# Substitutions in a minibinder against an ESX-1 secretion-associated protein

The target is an ESX-1 secretion-associated protein from Amycolatopsis taiwanensis.

Target sequence: MYVHLPTLDKVKKNLESNAANVTDQAVAMKRFDTEDATAVGGRYGGAVVFGSADSDTRALGAKYNDMLHILSLVGTVFGQSIADAAESLGKAREHYHRTDTALAGE

Starting binder sequence: MSSLEEMQEIAEEIKSDFKKVLREFEDIKVEYPDNPPEAEKAFLRVYRKFIKKNRRRFRKLKRLYEEELKR

In silico complex, binder last:
Amino acid sequence: MYVHLPTLDKVKKNLESNAANVTDQAVAMKRFDTEDATAVGGRYGGAVVFGSADSDTRALGAKYNDMLHILSLVGTVFGQSIADAAESLGKAREHYHRTDTALAGE
Amino acid sequence: MSSLEEMQEIAEEIKSDFKKVLREFEDIKVEYPDNPPEAEKAFLRVYRKFIKKNRRRFRKLKRLYEEELKR
């Protein structure tokens, strides 16, 4: 298997950008959840999010907030996974650089 | 498609789906203010689909970059 270094560098940079974007979205979800928690009723006042005081509507609001929290954690994991892929391409590039006579381009 | 290009495509798909799930959650919140049981079903369906699809993408992304490390 061969590697074209300019393509590798481009893909690594694109992966870094995507990782940052996913992580930024995950942080934004966490901030939204935190802001909802500081509103009147907070997390236990989930009815504020759905606009009703009945127990089913409050339970749904709480479920919505729990799902946002879980999504934020998952987004952080996915962002890190993409960042790990970018780092791995950087390590592969270092290997190819050290064997520079084998890198006559394609 | 090269494995490098495939890694980039998978990352774009994850990013795109993450943005989409946020929009779908907001849409459900607006559409079902008076029907909590149906809203809950919709949230869970969206969440489960998102997790299942993106877990597969994550595993493939990991396999691809592990292959690049081996050369």

All structures and binding outcomes here are predictions drawn from computed models, not measurements.

## Phe18→Leu and Leu61→Phe

This mutant was predicted to gain strength over the starting binder and became the template, the design on which further substitutions were made. In the binder's first helix, Phe18 had reached the target's Val22, Gln25, Ala26, Met29, Leu71 and Gly75; the smaller leucine kept only Gln25 and Gly75. In the second helix, Phe61 covered the target's Ile82 and Ala85, as leucine had. The contacts do not readily explain the gain, and neither substitution can be credited alone.

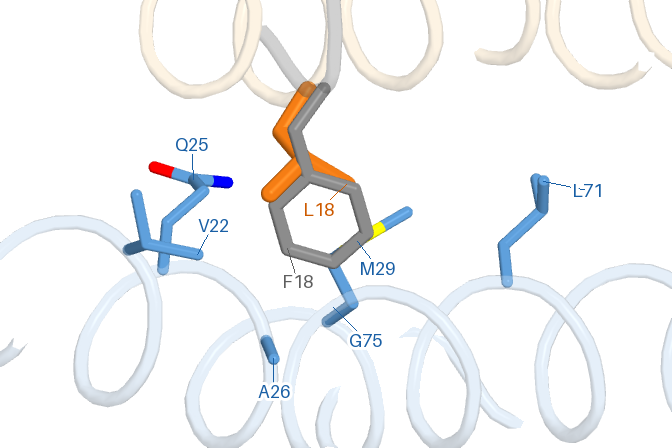
Phe18→Leu near target Val22, Gln25, Met29, Leu71 and Gly75, with the old side chain gray, the new one orange and target residues blue. Here and below, any dashes link polar atoms that lie close in one sampled model; some don't hold up in repeat predictions, and the text doesn't count them.

## Phe25→Leu and Tyr47→Met

This form of the binder was predicted to grip the target far less tightly, and the template stayed. Phe25, in the first helix, had rested against the target's Tyr64, Met67 and Leu71, which leucine only grazed. Met47, in the second helix, retained tyrosine's contacts with target Met67, Ile70 and Leu71. Removing both rings probably left this hydrophobic surface poorly covered.

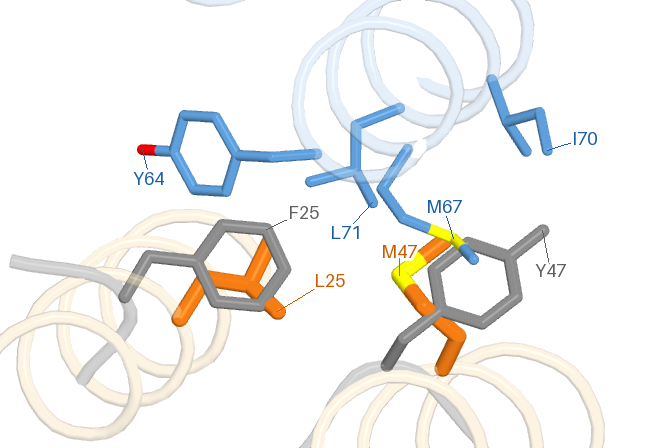
Phe25→Leu and Tyr47→Met beside target Tyr64, Met67, Ile70 and Leu71.

## Ala11→Met and Leu69→Tyr

The computed verdict was a large loss, and both substitutions were dropped. Ala11 had sat against the target's Asn18, while Leu69, near the end of the second helix, had brushed target Ser88. The mutant could not be placed reliably on the target. Methionine may have crowded a space suited to alanine, but the tyrosine could also have been responsible.

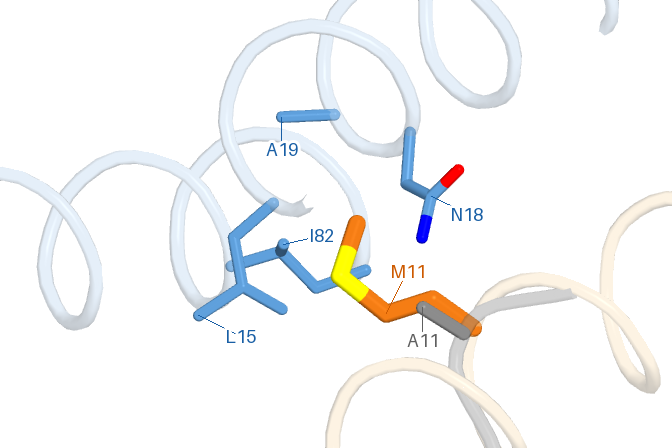
Ala11→Met laid onto the earlier design's pose, near target Leu15, Asn18, Ala19 and Ile82.

## Pro36→Leu

With this substitution, predicted binding was severely compromised, so proline stayed. Pro36, at the start of the second helix, had contacted the target's Leu60; with leucine, the binding arrangement became uncertain. Proline restricts the backbone and often suits the beginning of a helix, so its contribution may have been partly structural.

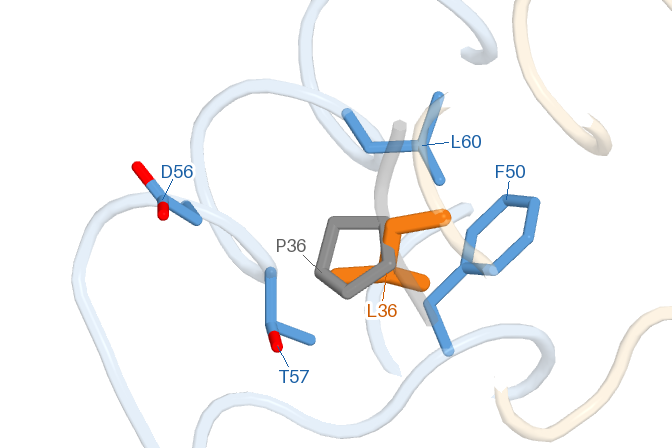
Pro36→Leu near target Phe50, Asp56, Thr57 and Leu60.

## Ile14→Phe

The change seemed to help greatly in the model, and this mutant became the template. From the first helix, Ile14 had touched only the target's Phe78. Phenylalanine kept that contact and extended to target Val22, Val74 and Gly75. Because glycine has no side chain, it leaves room on a helix surface, and the ring probably filled this nonpolar hollow better than isoleucine could.

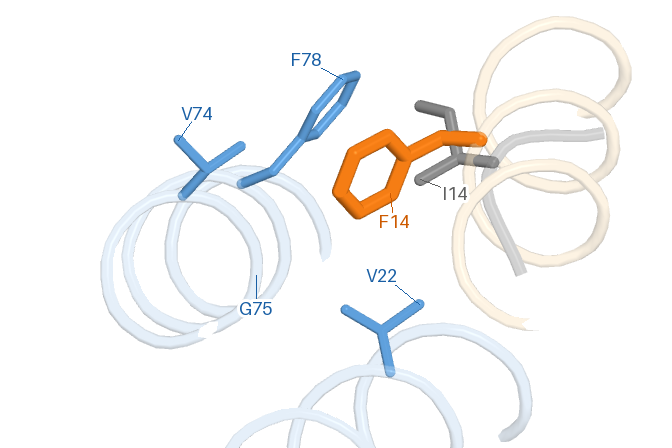
Ile14→Phe among target Val22, Val74, Gly75 and Phe78.

## Lys29→Arg

Arginine made predicted binding no different and was not kept. Like lysine, it lay against the target's Val49, Phe50 and Tyr64. Both side chains carry a positive charge on a long hydrocarbon stem, and either stem could apparently cover these residues.

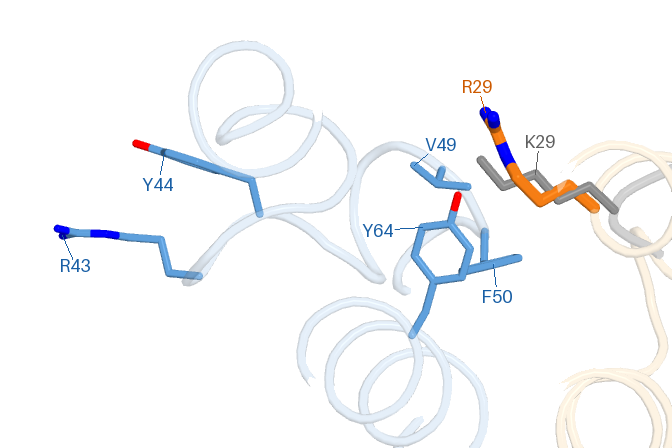
Lys29→Arg beside target Val49, Phe50 and Tyr64.

## Ser16→Lys

The modeled interaction kept about the strength of the template, which was retained. Neither serine nor lysine at this first-helix position made lasting contact with the target, so the added charge presumably had no partner there.

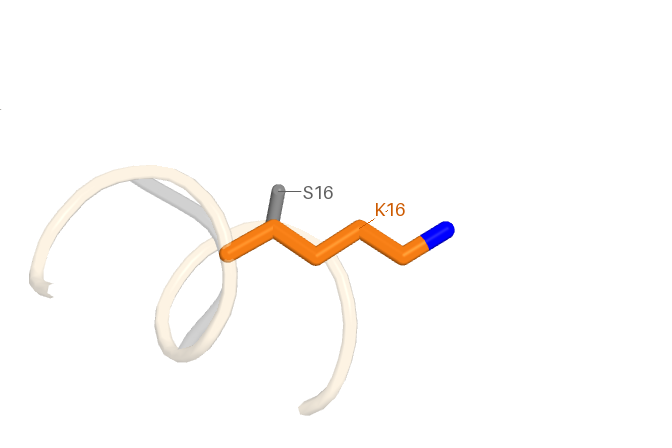
Ser16→Lys, with no target residue close enough to be drawn.

## Met1→Tyr and Ala39→Leu

This mutant was expected to hold the target about as tightly as the template, and neither substitution was adopted. At the binder's N-terminus, tyrosine reached the target's His4 and Thr7, where methionine had made no steady contact. In the second helix, Ala39 had skimmed target Leu60, whereas leucine met both Leu60 and Phe50. Extra contact toward the ends of the interface thus brought no evident benefit.

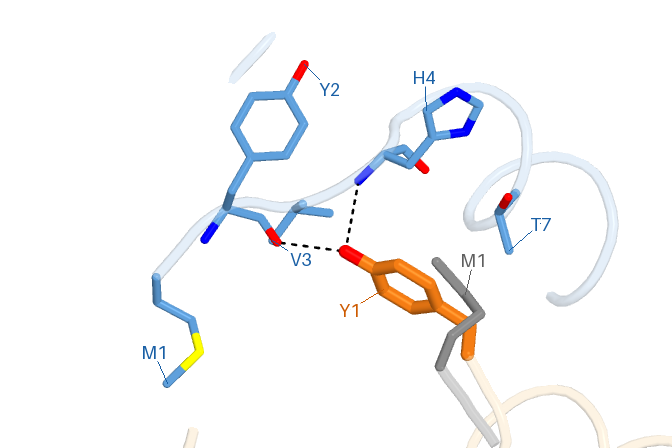
Met1→Tyr near target Tyr2, Val3, His4 and Thr7.

## Val21→Ile

The prediction was essentially no change, and valine remained. Both branched side chains contacted the target's Leu71 from the first helix; isoleucine's extra carbon found no new partner.

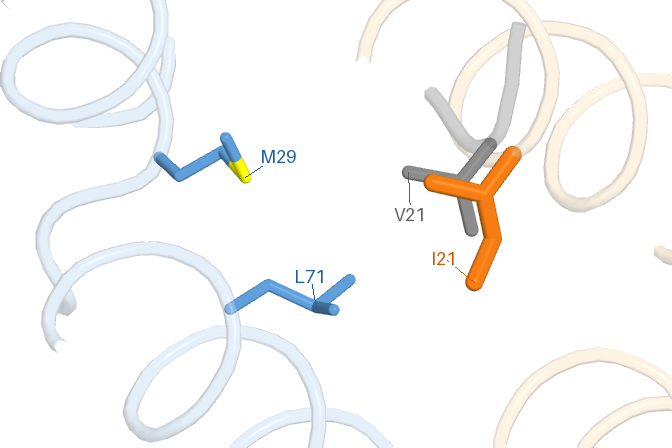
Val21→Ile near target Met29 and Leu71.

## Leu22→Arg

Binding was predicted to improve, and this mutant became the template. Leu22, in the first helix, had leaned on the target's Met29. Arginine preserved that contact, lay along target Gln25 and formed a hydrogen bond to it. The binder's Lys15 also gained a backbone-mediated hydrogen bond with Gln25. Arginine probably suited this mixed surface by combining a nonpolar stem with a hydrogen-bonding tip.

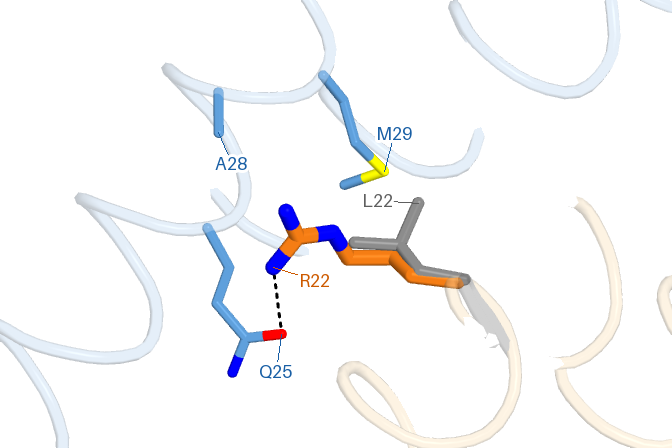
Leu22→Arg beside target Gln25, Ala28 and Met29.

## Gln8→Glu and Pro36→Leu

Together these changes appeared to hurt predicted binding and were discarded. Glu8, in the first helix, kept glutamine's contact with the target's Asn14, hydrogen-bonded to it and reached target Val11. Leu36 retained proline's contacts with target Thr57 and Leu60 but lost Asp56, and the binder's Phe43 also lost Leu60. The earlier result with Pro36→Leu alone made it the likelier cause, although the glutamate's effect was not isolated.

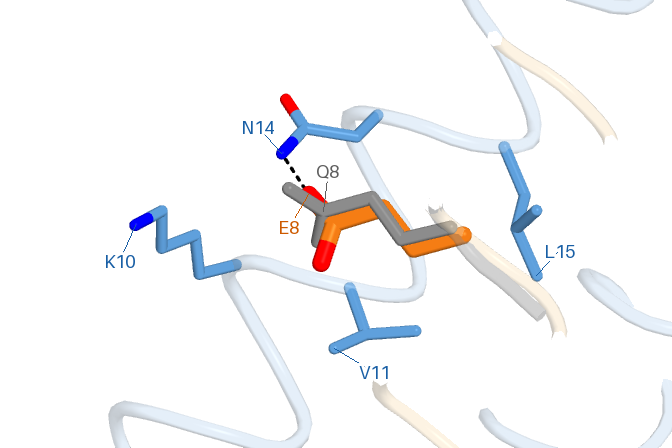
Gln8→Glu near target Lys10, Val11, Asn14 and Leu15.

## Phe50→Gln

Glutamine made computed binding much weaker, so the template stood. Both the old and the new side chain at this second-helix position touched the target's Leu71, but a polar amide is a poor partner for leucine. The binder's Lys15 and Lys19 also lost their backbone-mediated hydrogen bonds with target Gln25. The ring may therefore have supported the fit of both helices as well as covering nonpolar surface.

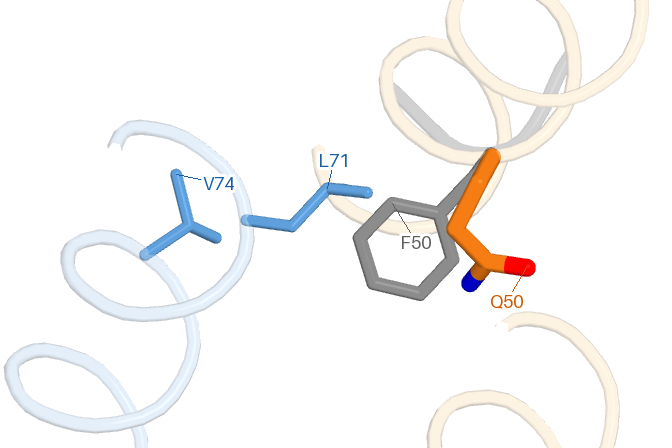
Binder Phe50→Gln beside target Leu71 and Val74.

## Lys15→Met

The modeled interaction lost strength against the template, and lysine was retained. Methionine kept lysine's contacts with the target's Asn21 and Val22 and added Asn18, but the backbone-mediated hydrogen bond with target Gln25 disappeared. So did the bond between binder Glu12 and target Asn18. This amide-rich stretch of the target seemed to prefer a polar neighbor.

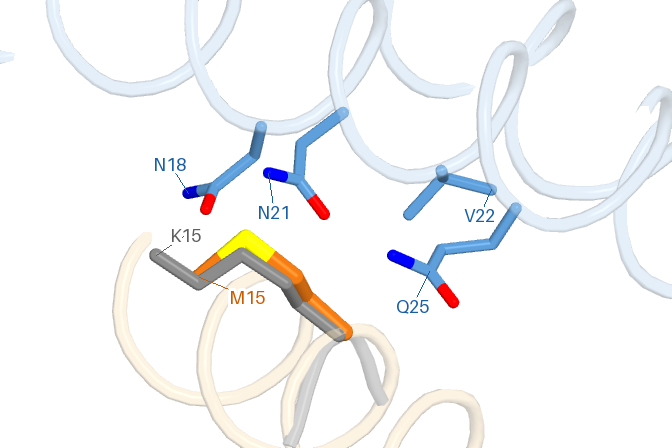
Lys15→Met near target Asn18, Asn21, Val22 and Gln25.

## Lys29→Arg with Arg22 present

On the updated template, this form was again predicted to bind about as tightly and was not adopted. Arginine kept the contacts with the target's Val49 and Phe50 but gave up Tyr64, apparently at little cost.

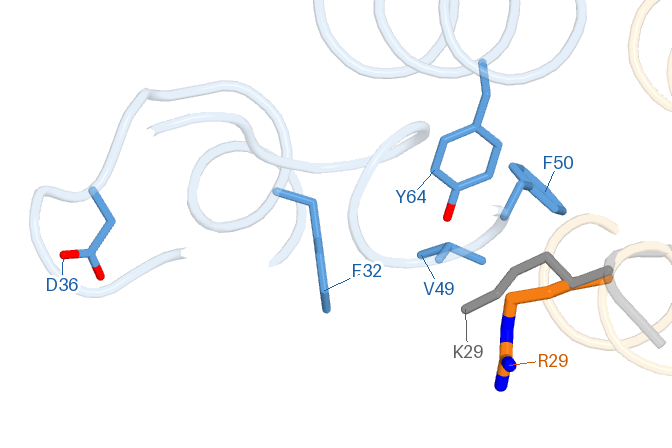
Lys29→Arg near target Phe32, Asp36, Val49, Phe50 and Tyr64.

## Val21→Ile with Arg22 present

The computed result was once more no appreciable change, and valine stayed. The target's Leu71 remained the partner for either side chain, suggesting that valine was already large enough.

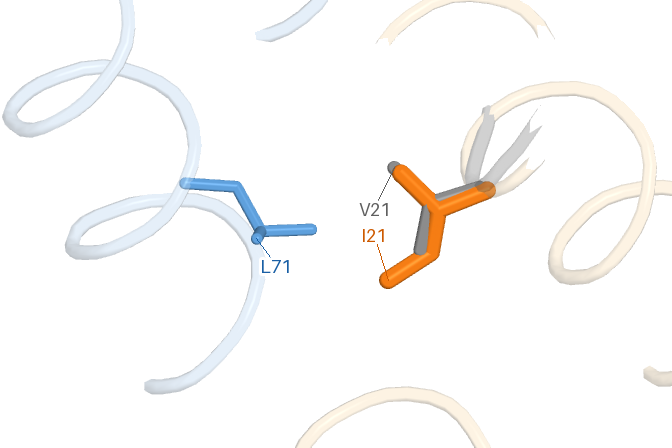
Val21→Ile beside target Leu71.

## Phe14→Tyr

With tyrosine here, predicted binding was impaired, and phenylalanine was kept. Tyrosine preserved contact with the target's Val22, Gly75 and Phe78 and formed a hydrogen bond to the Gly75 backbone, but lost Val74. The new bond probably did not repay the cost of taking a hydroxyl group out of water and fitting it into a nonpolar hollow.

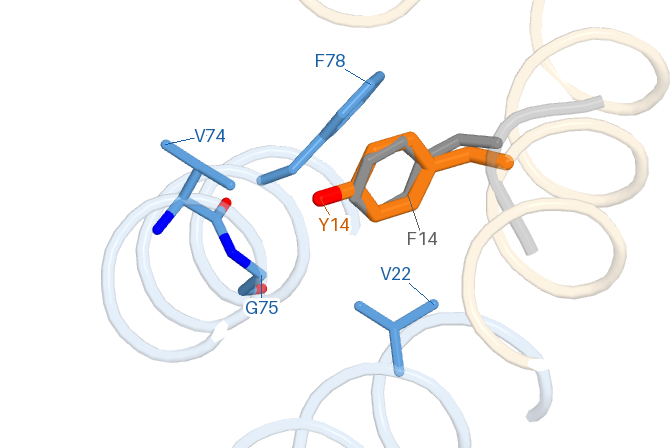
Phe14→Tyr among target Val22, Val74, Gly75 and Phe78.

## Phe43→Leu and Phe58→Tyr

This pair of second-helix substitutions seemed to do little in the model and was not carried forward. Leu43 kept the ring's contacts with the target's Phe50, Tyr64 and Met67 but lost Leu60. Tyr58 still lay against target Val77 and Phe78, and its contact with Ser81 became a hydrogen bond. Both may have been tolerated, or a gain at one may have offset a loss at the other.

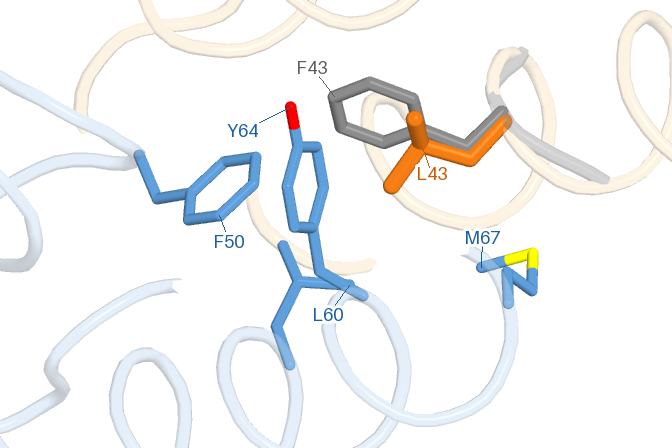
Phe43→Leu near target Phe50, Leu60, Tyr64 and Met67.

## Phe25→Met

Methionine made predicted binding weaker, and the template was unchanged. Phe25 had spanned the target's Tyr64, Met67, Leu68 and Leu71, whereas methionine reached only Tyr64 and Met67. Together with the earlier mutant containing Leu25, this suggested that the site needed the breadth of a ring as well as hydrophobicity.

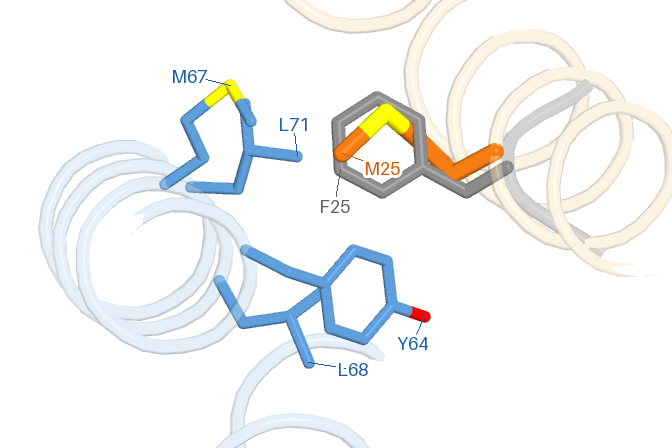
Phe25→Met beside target Tyr64, Met67, Leu68 and Leu71.

## Glu26→Arg and Phe43→Ala

The modeled interaction lost strength, and both substitutions were set aside. In the first helix, Glu26 had only grazed the target's Phe32 and Tyr64, while arginine settled against Phe32. Ala43 kept target Met67 but gave up Phe50, Leu60 and Tyr64. The uncovered hydrophobic surface was a plausible cause, though the two effects were not separated.

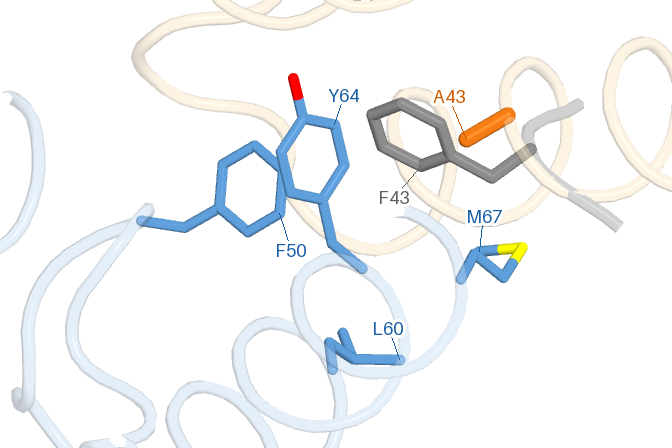
Phe43→Ala near target Phe50, Leu60, Tyr64 and Met67.

## The final design

The best design was the template carrying Ile14→Phe, Phe18→Leu, Leu22→Arg and Leu61→Phe. It was predicted to bind far better than the starting binder, and its interface was modeled with confidence.

Final binder sequence: MSSLEEMQEIAEEFKSDLKKVRREFEDIKVEYPDNPPEAEKAFLRVYRKFIKKNRRRFRKFKRLYEEELKR

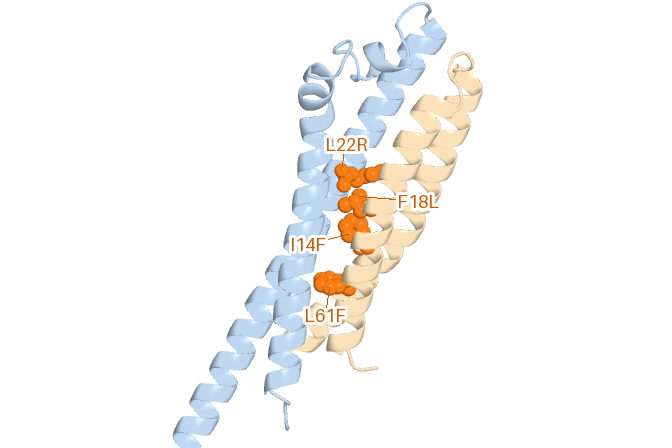
The whole final complex, with the target pale blue, the binder pale orange and the side chains that differ from the start shown as orange spheres.

## What the target wants from a binder

The predictions favor broad hydrophobic side chains along the target's helical face. Binder position 14 did best with phenylalanine, ahead of isoleucine and tyrosine, in the hollow formed by target Val22, Val74, Gly75 and Phe78. Phenylalanine was also preferred at binder position 25, across target Tyr64, Met67, Leu68 and Leu71, and at position 50, against target Leu71. Binder Phe43, Tyr47, Phe58 and Phe61 extended this cover, and Leu18 lay against target Gln25 and Met29. These positions were varied only in pairs, so their individual needs are less certain, though position 43 appeared to accept leucine better than alanine.

Along the polar border formed by target Asn21 and Gln25, the predictions favor long side chains with charged tips, as in binder Lys15 and Arg22. They also favor keeping Pro36 at the start of the second helix and, more tentatively, a small residue at position 11.

The changes to avoid, according to the models, are shrinking the ring at position 25, placing polar groups at 14 or 50, and making position 15 nonpolar. Conservative exchanges at 21 and 29, a charge at 16 and the paired enlargement of 1 and 39 offered no predicted advantage.